The target is a holin protein with this sequence: MEQQHLIDMAVTVVCAVMASSGFWTWFNNRNSHSEEKEKMAAAQSEMLVGLAHDRIVTKGMRYIDRGYITKEEYENMETYLFKPYKKLGGNGSAQKIMEEINKLPIKSR

The starting minibinder has this sequence: DEDEEELDELQDEFLYVLMEAFTDGNEEKLEKFQELLNPFIDELDESEDIKDIIKAFKKLVKALKEVKDED

All structures and effects on binding described here come from computational prediction, not from laboratory measurement.

The first mutant combines D12P in binder helix 1 with N38S and I41M in helix 2, and ranks far worse than the starting design, which remains the incumbent. Binder D12 originally forms salt bridges with target R55 and K59, while N38 grazes target S20 and I41 rests on target V17. The mutant cannot be placed reliably. Proline removes the charge and tends to break helices, making it the likeliest cause, though its effect is not isolated.

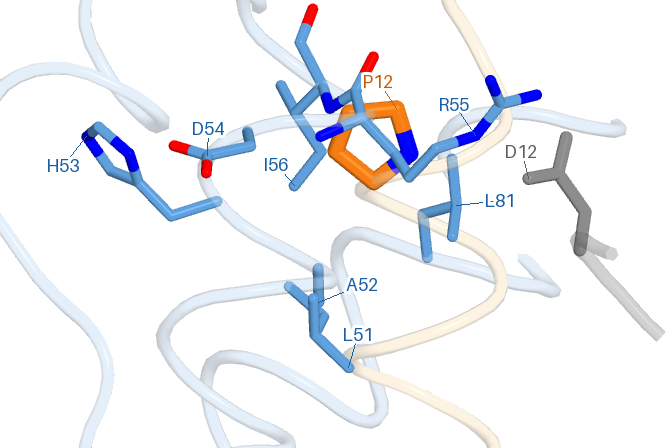
D12P is overlaid on the earlier pose near target R55 and L81, with the old side chain gray, the new one orange and target residues blue. Only one of the repeated predictions is pictured each time, with dashes for its possible hydrogen bonds; the text counts only contacts that most of the models share.

F14L, in helix 1, leaves predicted affinity about level and is not kept. The phenylalanine lies against target C15, whereas the smaller leucine only brushes target V14. Binder Q11 also loses its hydrogen bond to target T12, apparently at little cost.

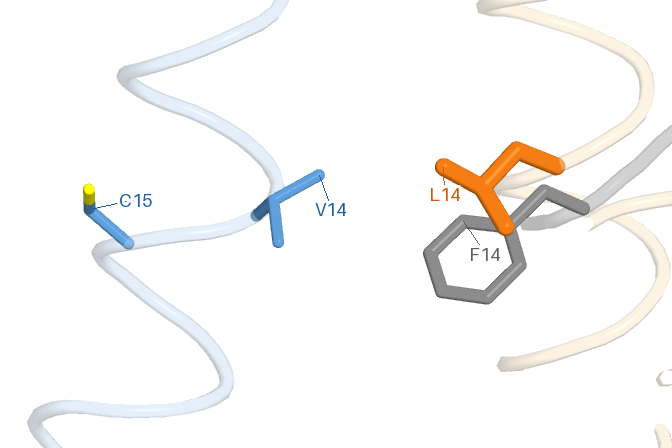
F14L is shown with target V14 and C15.

With Q11I in helix 1, the modelled interface improves, and this mutant becomes the incumbent. Glutamine hydrogen-bonds to target T12 and the backbone of target D8; isoleucine instead nestles against target L6, M9 and A10. The pose shifts, bringing binder E4 to target Q3 and binder L7 to target L6. A nonpolar side chain plausibly suits this hydrophobic face of the target helix.

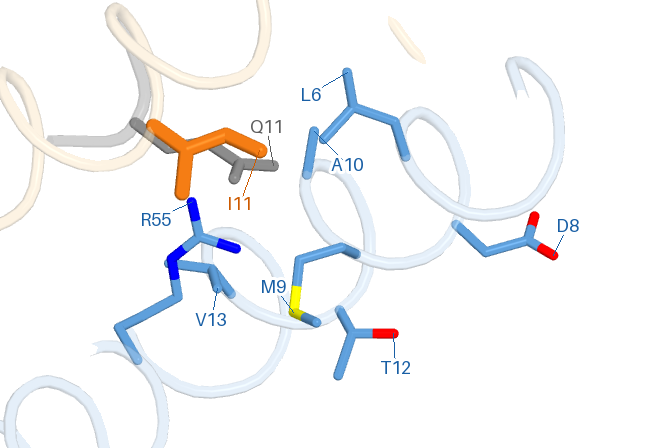
Q11I appears among target L6, D8, M9, A10 and T12.

The combination of L30V and F40N in helix 2 with F57M in helix 3 is inferior by the score. Binder position 30 loses target F27, position 40 loses target V14, and position 57 keeps that valine but loses target A10. Thinner hydrophobic packing probably explains the decline, but no single substitution can be blamed.

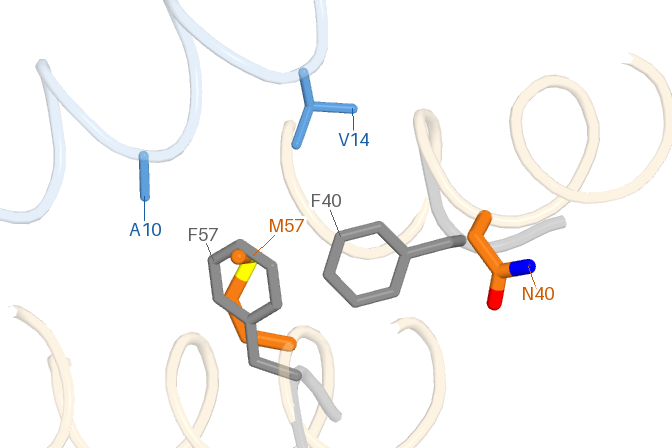
F57M and F40N are drawn beside target A10 and V14.

E4T, near the start of helix 1, ranks about the same as the incumbent and is set aside. Threonine retains contact with target L6 but gives up the glutamate's hydrogen bond to the backbone of target Q3, suggesting that this bond contributes little.

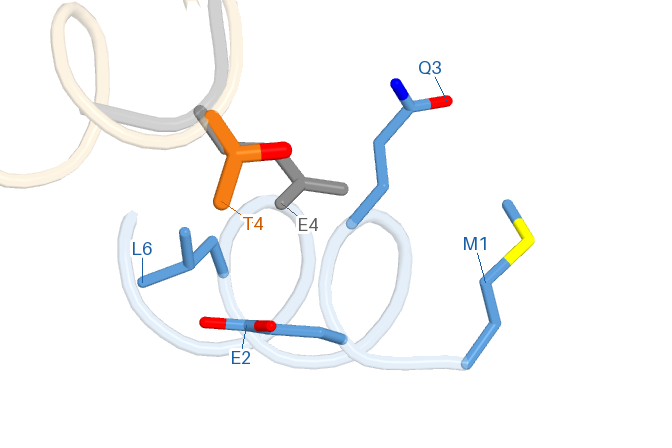
E4T is shown near target Q3 and L6.

Predicted affinity hardly moves with I50Q in helix 3, so the incumbent stands. Isoleucine touches target Q3 and I7; glutamine stays against the latter and hydrogen-bonds to target Q4. This partly polar patch seems to accept either chemistry.

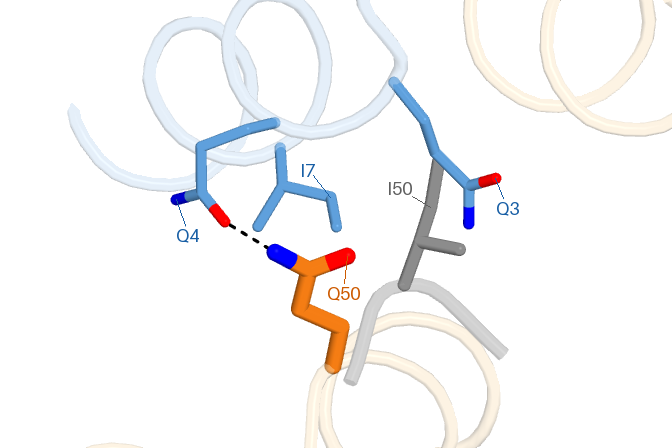
I50Q is shown with target Q3, Q4 and I7, the old binder overlaid on the new pose.

A mutant carrying F22L in helix 1 with F33Y and I41N in helix 2 is equivalent by the score and is not retained. Binder L22 still reaches target Q44 and L48, Y33 has only marginal contact with target W24, and N41 keeps target M18 while losing target V14. The surviving contacts may suffice, or opposing effects may cancel.

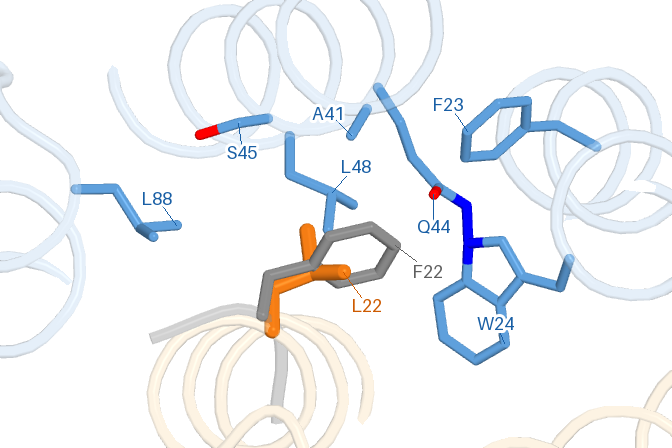
F22L appears with target F23, W24, Q44, S45 and L48.

When D12E in helix 1 accompanies L30Y and L37Y in helix 2, predicted affinity falls sharply. In the incumbent, D12 pairs with target R55 and K59, L30 meets target F27, and L37 lies against target M18 and W24. No dependable binding arrangement emerges for the mutant. Glutamate preserves the charge, so its extra length, the bulkier tyrosines or both may be responsible.

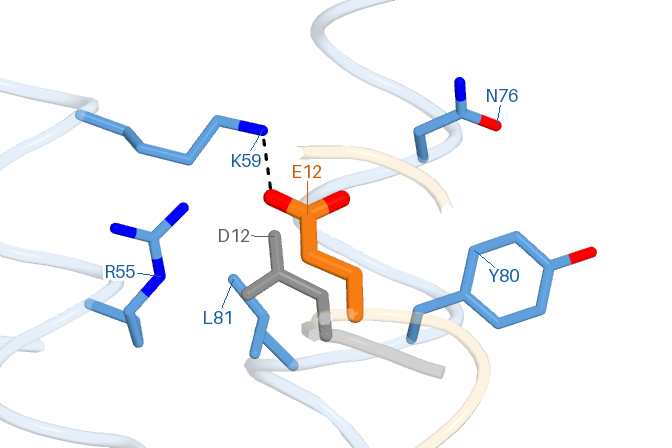
D12E is drawn with target R55, K59, Y80 and L81.

I11Y, in helix 1, ranks worse, and isoleucine stays. Tyrosine leaves the patch of target L6, M9 and A10 for target V11 and R55, and the pose shifts, separating binder L7 from target L6. The large, polar-tipped ring probably fits poorly where a compact aliphatic group sits comfortably.

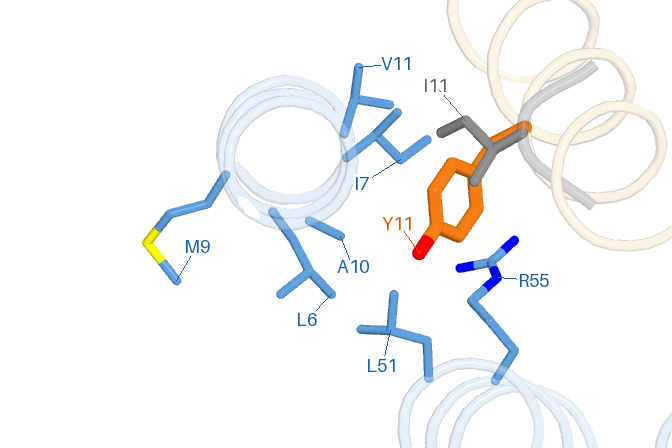
I11Y is shown among target L6, M9, A10, V11 and R55.

E31L, in helix 2, leaves the modelled interface no better or worse and is dropped. Glutamate only skims target R30, and leucine likewise skims target N28, as expected of a peripheral position.

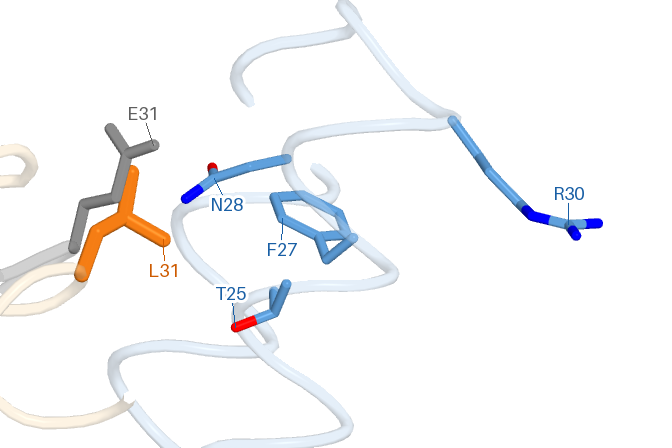
E31L appears near target N28 and R30.

The modelled interface deteriorates with F14Y in helix 1. Phenylalanine covers target V13 and V14, whereas tyrosine moves to target A16 and V17 and hydrogen-bonds to target S20. Binder E4 and L7 lose their respective contacts with target Q3 and L6 and meet target M9 instead. Accommodating the hydroxyl may disturb more packing than the new bond repays.

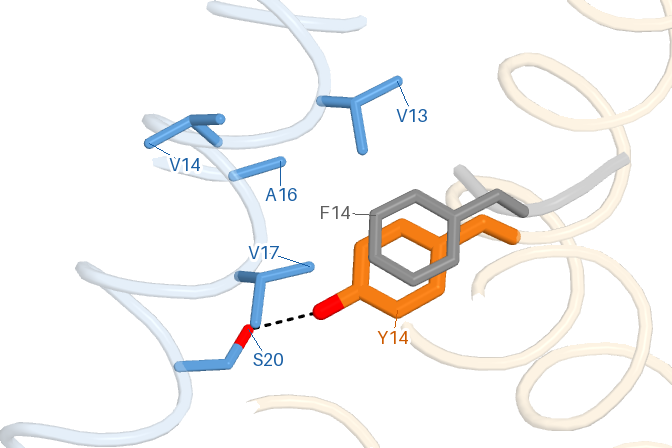
F14Y is drawn with target V13, V14, A16, V17 and S20.

Q34W, in helix 2, ranks level with the incumbent and is not adopted. Tryptophan keeps the glutamine's contact with target W24 and adds target S21, but binder L44 parts from target V11, possibly offsetting any gain.

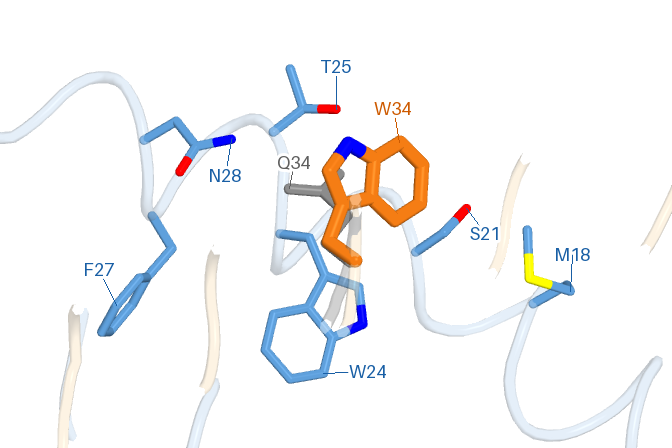
Q34W is shown beside target S21 and W24.

Predicted affinity falls with D8R in helix 1. Aspartate forms salt bridges with target R55 and K59. Arginine pairs with target E2 instead and brings its positive charge close to target R62. The new pairing apparently cannot compensate for reversing a charge that faces this basic cluster, and aspartate is retained.

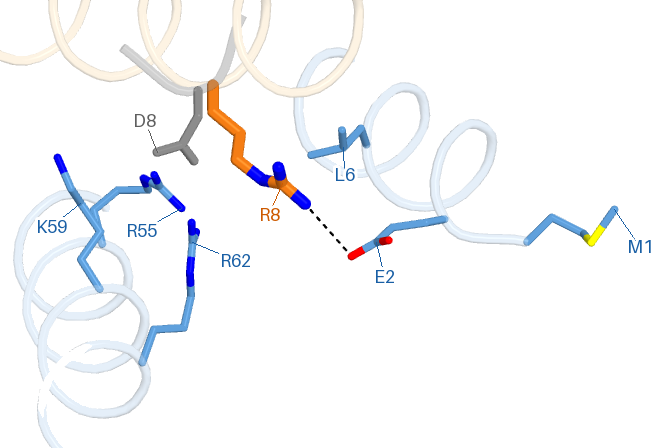
D8R appears with target E2, L6, R55, K59 and R62.

Together, the helix 1 substitutions E4G, D12K and L15I are far inferior by the score. In the incumbent, E4 contacts target Q3 and L6, D12 bridges to target R55 and K59, and L15 sits against target V13 and L51. The mutant's placement is too uncertain to interpret. Repulsion between the lysine and the basic cluster is a reasonable suspect, although glycine and β-branched isoleucine could also weaken the helix.

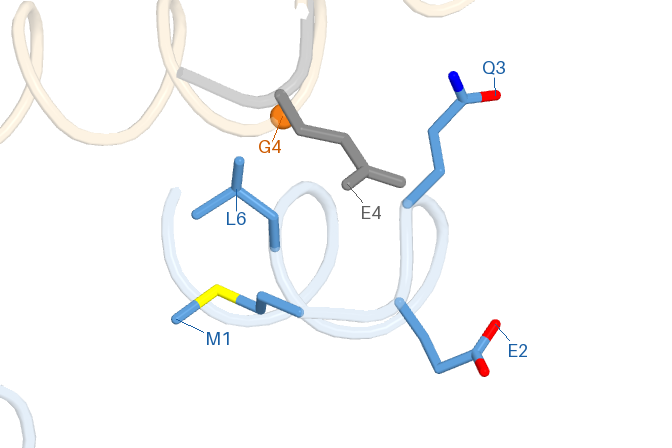
E4G is overlaid on the earlier pose beside target M1, E2, Q3 and L6.

With E9L in helix 1, predicted affinity rises, and the substitution joins Q11I in the incumbent. Glutamate lies near the similarly charged target E72, whereas leucine settles against target N76 and Y80. The gain plausibly comes from removing repulsion while adding packing against an aromatic ring. Elsewhere, binder Q34 gains hydrogen bonds to target T25 and the backbone of target S21.

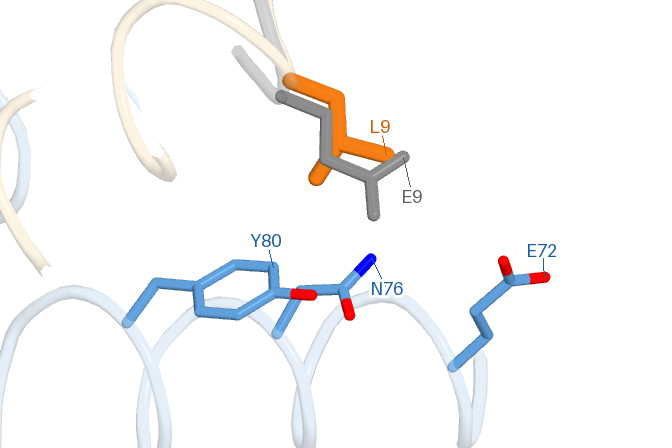
E9L is shown with target E72, N76 and Y80.

F22E, in helix 1, makes no appreciable difference to the ranking and is not carried forward. Glutamate preserves the ring's contacts with target Q44 and L48 and adds target L88, although binder Q34 loses its new hydrogen bonds. The glutamate's methylene groups may provide enough packing to make an aromatic ring unnecessary.

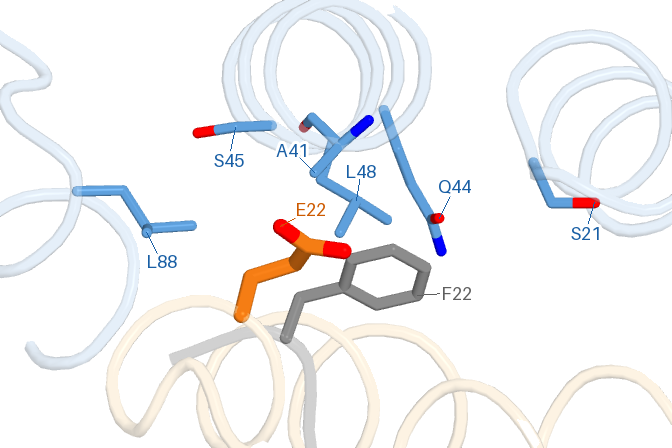
F22E is drawn beside target Q44, L48 and L88.

Q34Y in helix 2, combined with I50F and K58R in helix 3, is superior by the score and yields a new incumbent. Binder Y34 trades the glutamine's hydrogen bonds for one to target Q44 and lies against target V17 and S21. Binder F50 adds target I7 to the existing contact with target Q3, while position 58 makes no consistent contact as either lysine or arginine. The aromatic substitutions are the likelier contributors, but neither is tested alone.

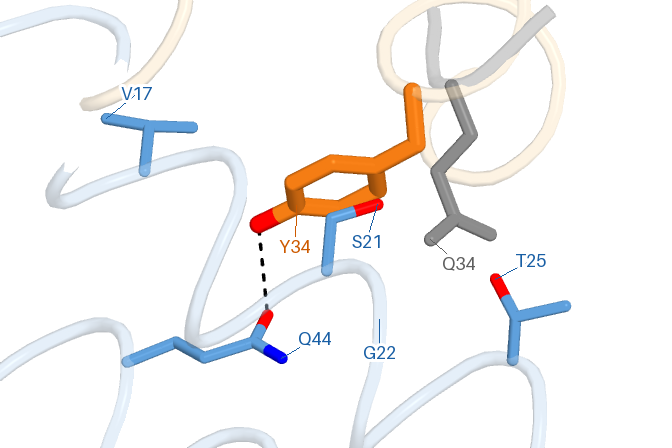
Q34Y appears among target V17, S21, T25 and Q44.

This mutant is the best design overall. It carries E9L, Q11I, Q34Y, I50F and K58R, ranks far better than the start and has a confidently predicted interface.

Its sequence is: DEDEEELDLLIDEFLYVLMEAFTDGNEEKLEKFYELLNPFIDELDESEDFKDIIKAFRKLVKALKEVKDED

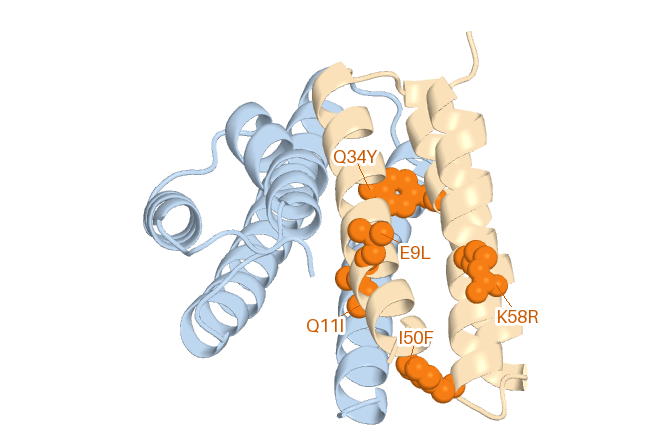
The final complex shows the target in pale blue, the binder in pale orange and the side chains that differ from the start as orange spheres.

Against this target, the predictions favor a binder whose first helix combines acidic and hydrophobic contacts. Aspartates at binder positions 8 and 12 face the basic cluster of target R55, K59 and R62, although the evidence for position 12 comes only from combined substitutions. Aliphatic residues are favored at position 9, against target N76 and Y80, and at position 11, against target M9 and A10. Binder F14, L15, L18 and M19 cover a nonpolar surface that includes target V13, V17, L48 and L51, while binder E20 pairs with target K87.

The other helices supply Y34, L37, F40, F50 and F57, whose large side chains line the target from Q3 to S21. Binder positions 4, 22 and 31 appear more tolerant. The predictions disfavor positive charge facing the basic cluster, an acid beside target E72, tyrosine at binder position 11 or 14 and, less certainly, proline within helix 1 or the loss of the rings at positions 40 and 57.